Variants of a minibinder against a phage tail assembly protein

Target, a phage tail assembly protein from Enterobacterales (possibly a single domain): MSEKNVITLTIGGTDVQFAPTLQAYNKCLNESARDEDIVGAVATYLKRIVVPESRDALARLLLMPGLGAQVAKKINELYAPTVEIEVKA

Starting binder, 79 residues in three helices: SSPEEEALLAKMRRLRQTLARAFNEAMEEAIKVNAREGLSEEEFRRELRRVFKRKKAENGLDEESLDLEAEYAEIQNAQ

The two are predicted to dock like this:
Amino acid sequence: MSEKNVITLTIGGTDVQFAPTLQAYNKCLNESARDEDIVGAVATYLKRIVVPESRDALARLLLMPGLGAQVAKKINELYAPTVEIEVKA
Amino acid sequence: SSPEEEALLAKMRRLRQTLARAFNEAMEEAIKVNAREGLSEEEFRRELRRVFKRKKAENGLDEESLDLEAEYAEIQNAQ
């Protein structure tokens, strides 16, 4: 059974799992829109949604410039488009 | 809830969807620039900020309406 909120990404040969929520996503948008530190807001978002077993892997990946944004964008493509379509209807 | 309340909530949801679209578009553009040019962390941070500001304007979002939407969404998420 696919959990609606569990996404696995393979990054550089390492599997990293996330459980996104609408609440965490909305906080990321709010922080990004207000603070203009979007990179920081994205890093915080990923830390909120990463499953405990993947925390160390995420911490290492976030040391690479721009990687957090790439990861968050991929999660949004897998998670958010379905929610946005339903709300528009 | 009343029809007026439902209409306001629908409008707020649409504005949040527009904000989310602008955010995703800005991320996509900044990521492409980084892939092409190999930006430093600070350069990427500046580029993403610049693009997002432009995408918000292109989607008709001003800063006051974004602040209102952010506060409204935080209240709803806390409930």

The site is mostly helical. Target L29, A33, I38, V39 and A69 offer a nonpolar surface, with polar groups nearby at N26, N30, E36, D37 and K73. Every structure and outcome here comes from computer prediction, with nothing measured at the bench. Each candidate is built on the best design so far, the incumbent, and ranked against it. Changes always name binder residues.

The first candidate is N24Q/D67N. N24 grazes target Y25, K73 and N76, and D67 grazes target R34. The pair is predicted to improve binding and becomes the incumbent. Q24 lies against target K73 and hydrogen-bonds to its backbone and to N76, while binder N67 has no stable partner. Glutamine's extra methylene probably brings its amide within reach, though that change is not tested alone.

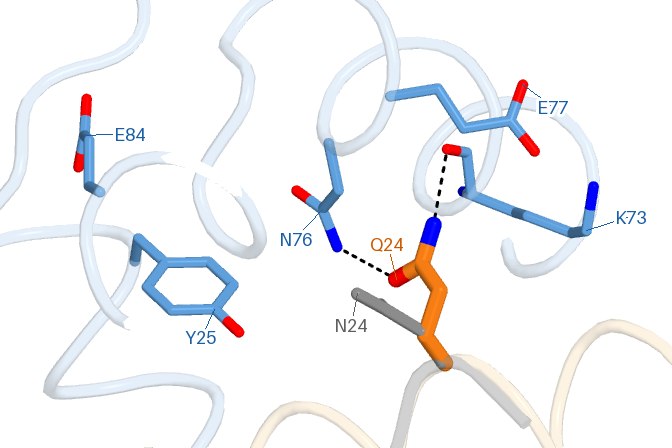
N24Q beside target Y25, K73 and N76, with the old side chain gray, the new one orange and target residues blue. In every panel, a dashed line is a polar contact in that particular model; the text counts only contacts that most of the models share.

F44S/N77Q alters the helix 2 ring that covers target V39, G66 and A69, and a helix 3 amide currently without a lasting contact. The predicted loss is large. No reliable pose emerges, so new contacts cannot be read. A small, polar serine would plausibly leave that nonpolar patch uncovered.

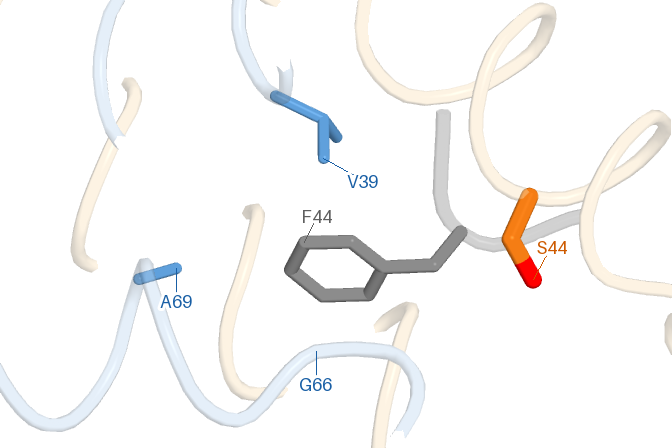
F44S with target V39, G66 and A69.

Next is L19Y/F44L/A70Q. L19 rests on target L29 and A33, F44 on target V39, G66 and A69, and A70 is unengaged. The combination is predicted to impair binding severely. Y19 keeps only target A33, L44 keeps only target V39, and the new glutamine finds no partner. Leucine may be too small to span the ring's patch, although the tyrosine could share the blame.

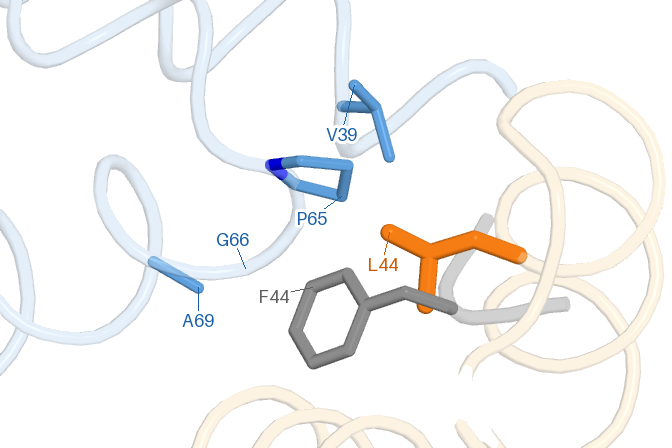
F44L with target V39, P65, G66 and A69.

M27E/F44Y changes the same ring along with the methionine lying against target A69 and K73. It is predicted to be very harmful, and the binder cannot be placed with confidence. Burying a carboxylate or an added hydroxyl against nonpolar surface could be costly, even with target K73 nearby.

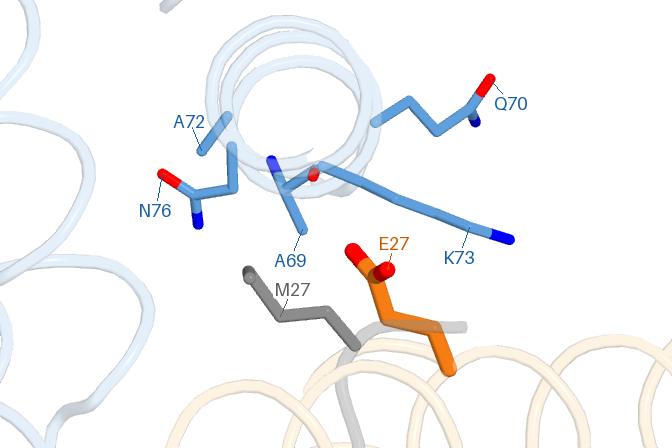
M27E with target A69, Q70, A72 and K73.

M27L/E71Q revisits that contact with target A69 and K73, while E71 has no regular partner. Predicted binding is about the same, and the incumbent stays. L27 retains both contacts, suggesting that another similarly sized hydrophobic side chain can do the job.

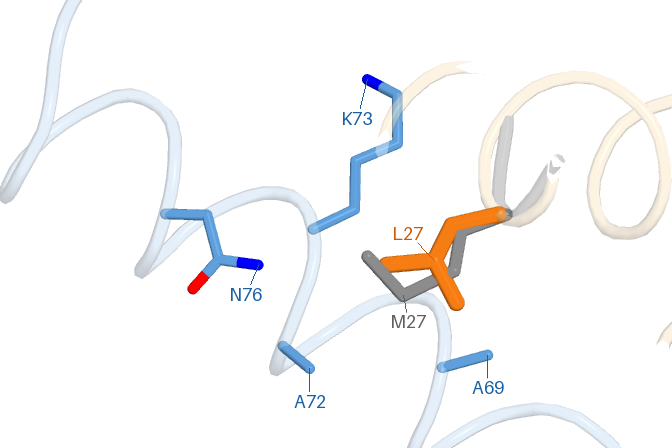
M27L with target A69, A72 and K73.

In L19Y/I31V, the old leucine touches target L29 and A33, and the old isoleucine touches target A69, Q70 and K73. The result is a predicted loss. Y19 keeps both partners and hydrogen-bonds to their backbones, but V31 no longer reaches target K73, and binder F52 leaves target S32. The new bonds apparently fail to offset the reduced packing.

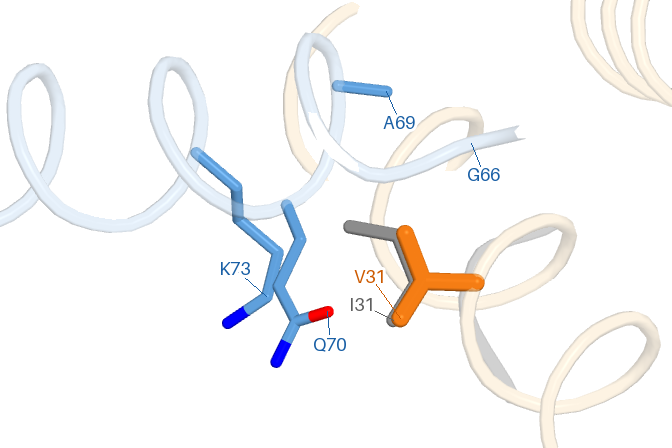
I31V with target A69, Q70 and K73.

E41I/L48W/N77H replaces E41, against target P65, L48, against target I38, and the unengaged N77. A large predicted loss follows. I41 stays on target P65, W48 spreads over target I38, V39, V42 and A69, and H77 meets target Q23. Binder Q24 loses its packing against target K73. The mostly richer contacts do not explain the result, though tryptophan may crowd the interface.

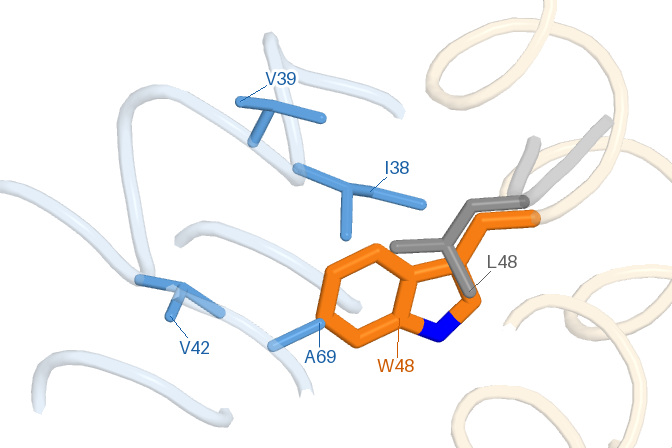
L48W with target I38, V39, V42 and A69.

L39K/L48F/N67G involves a loop leucine skimming target P65, the leucine on target I38, and the free N67. It is predicted to impair binding sharply. The new residues keep the same contact pattern, but helix 1 loses contacts from Q24, M27 and N34 to target K73, A69 and P65, respectively. A ring at 48 might displace that helix, and glycine could destabilize helix 3.

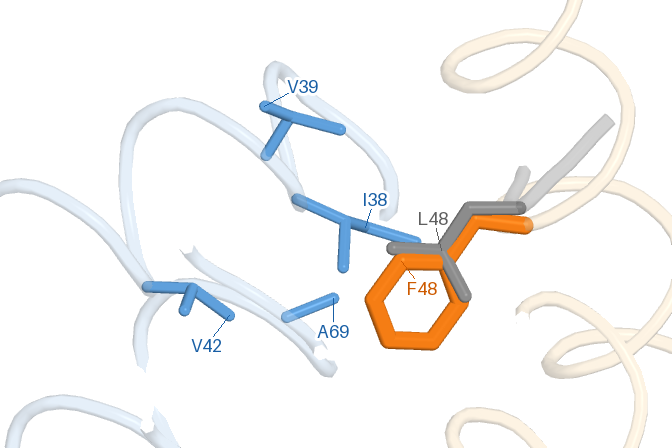
L48F with target I38, V39, V42 and A69.

N67D restores the starting aspartate at a position with no persistent contact. It is predicted to be harmless but brings no gain, and is not kept. D67 also lacks a partner, which points to N24Q as the source of the first candidate's advantage.

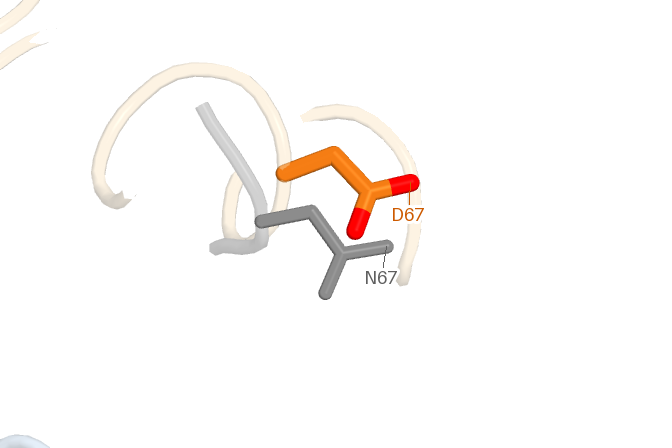
N67D, with no target residue near enough to draw.

F23Q/E41D/L48I changes the ring contacting target C28, L29, S32 and V42, plus the residues on target P65 and I38. It is predicted to be harmful. The glutamine touches target L29 and hydrogen-bonds to S32 but misses C28 and V42, while binder D41 and I48 keep their partners. Reduced nonpolar coverage at 23 is a likely cause, despite contacts gained elsewhere.

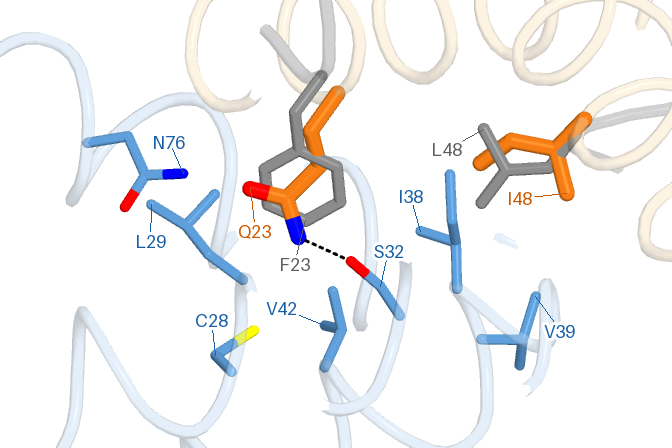
F23Q and L48I with target C28, L29, S32, I38 and V42.

Q17N shortens a helix 1 residue that has no sustained target contact. This is a predicted gain and is carried forward. N17 is equally unengaged, but in helix 3, E63 forms a salt bridge and N67 a hydrogen bond with target R34, and binder A73 settles against target N26. The effect seems indirect, and its mechanism is unclear.

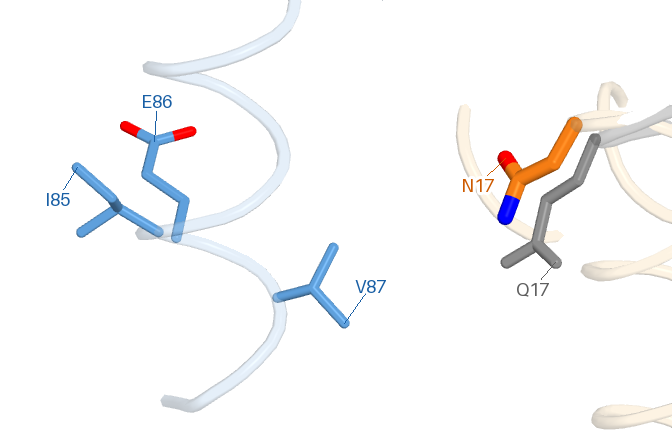
Q17N with target I85, E86 and V87.

R16W/L66Q/N77T follows. In this incumbent, R16 lies on target L29, L66 brushes target A33 and R34, and N77 touches target Q23 and hydrogen-bonds to N26. Predicted binding falls steeply. W16 contacts target N26, L29 and N30, Q66 skims target A33, and T77 meets target Q23 and K27. Both bonds to target R34 vanish, so a shift of helix 3 may outweigh the added packing.

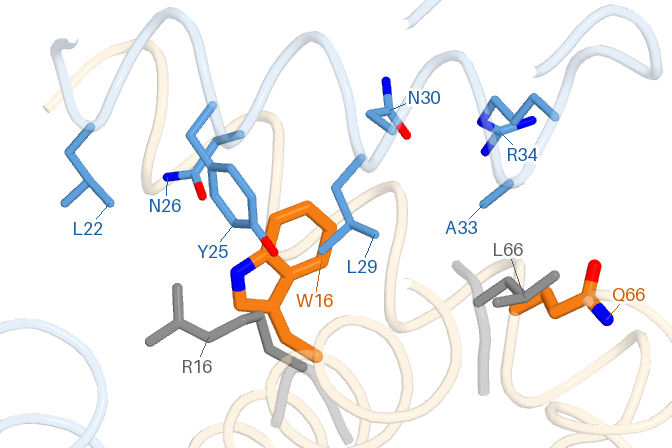
R16W and L66Q with target N26, L29, N30, A33 and R34.

I31M/E63M/A73V alters the isoleucine on target A69, Q70 and K73, the glutamate paired with target R34, and the alanine on target N26. It is predicted to be strongly harmful. M31 loses target A69 and M63 has no partner, although V73 adds target N30. The missing charge pair and a poorer fit at 31 are both plausible causes.

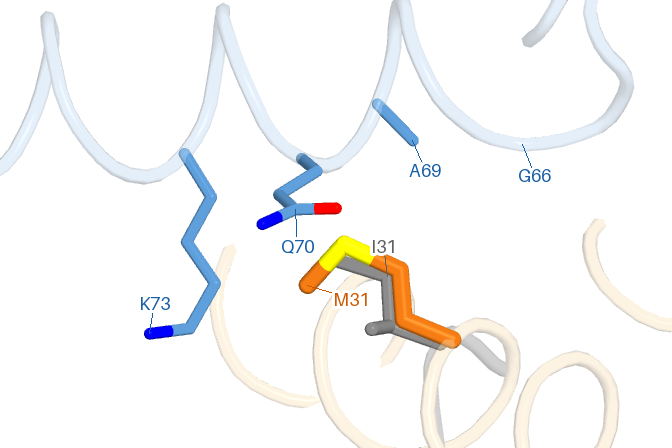
I31M with target G66, A69, Q70 and K73.

R16V changes only the arginine resting on target L29. The predicted loss is large. Valine scarcely reaches L29, suggesting that this position needs length. Its branched shape is also less favorable in a helix.

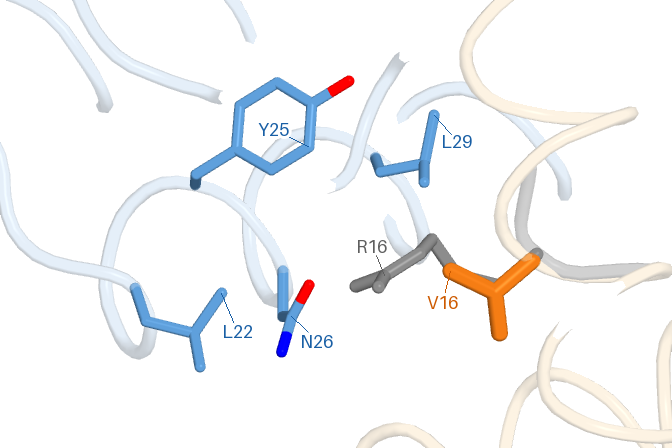
R16V with target L22, Y25, N26 and L29.

In R16K/N67D/A73S, the old residues respectively rest on target L29, hydrogen-bond to target R34 and touch target N26. The set is predicted to improve binding and becomes the incumbent. K16 keeps target L29, reaches T82 and hydrogen-bonds to N26. Binder D67 forms a salt bridge with target R34, and S73 adds a hydrogen bond to target N30. Better polar pairing probably helps, but no single change can take the credit, and N67D alone is neutral in the earlier background.

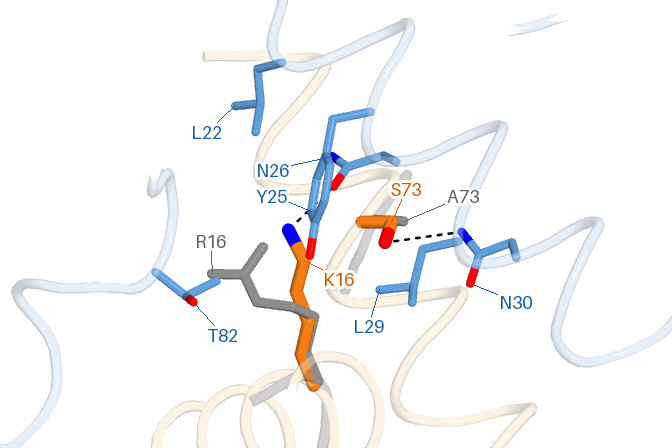
R16K and A73S with target N26, L29, N30 and T82.

F23L/R49K/N77D replaces the ring on target C28, L29, S32 and V42, the arginine bonded to the target E36 backbone, and the asparagine at target Q23 and N26. It is predicted to impair binding greatly. L23 keeps only target L29 and S32, K49 and D77 make glancing contacts, and D67 loses its salt bridge. Losses at several sites probably add up.

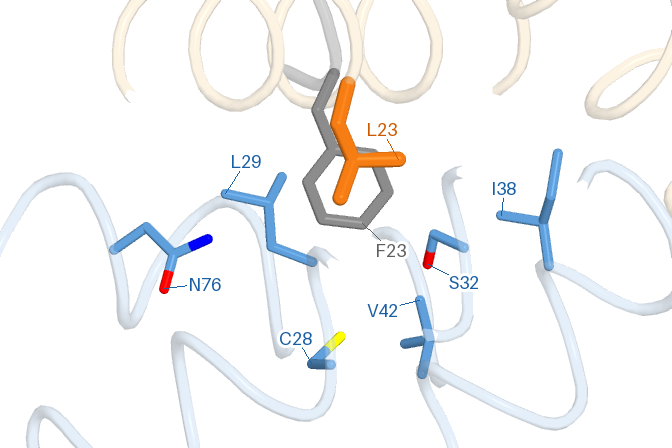
F23L with target C28, L29, S32 and V42.

The best design overall is the R16K/N67D/A73S candidate, predicted to bind far better than the start. With position 67 back to aspartate, its net changes are R16K/Q17N/N24Q/A73S.

Final sequence: SSPEEEALLAKMRRLKNTLARAFQEAMEEAIKVNAREGLSEEEFRRELRRVFKRKKAENGLDEESLDLEAEYSEIQNAQ

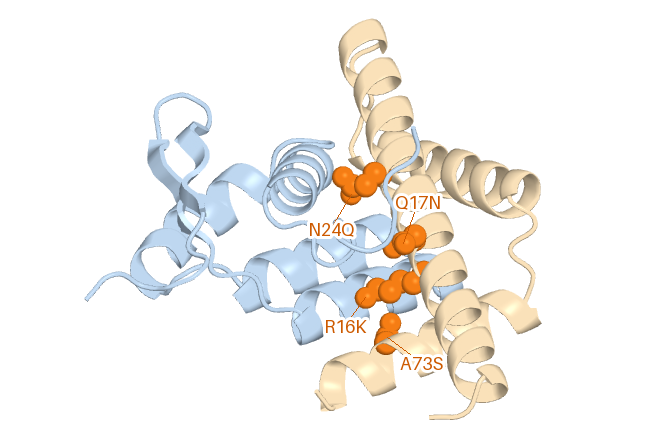
The final complex, with the target pale blue, the binder pale orange and side chains that differ from the start as orange spheres.

The predictions favor a closely fitted hydrophobic center. Binder F23 covers target C28, L29 and V42, F44 covers target V39, G66 and A69, and the untested F52 covers target S32, A33 and I38. Around these rings, the favored binder residues are leucine at 19 and 48, isoleucine at 31, and methionine or leucine at 27.

At the edges, they favor polar side chains with suitable reach: Q24 for target K73 and N76, K16 and N77 for target N26, S73 for target N30, and acids at 63 and 67 for target R34. The binder's R45 and R49 engage target D37 and E36, and its N17 appears to help indirectly. Valine at 16 is the clearest thing to avoid. Combined changes also argue, less directly, against replacing F23 or F44, placing aromatic rings at 19 or 48, or putting an acid at 27.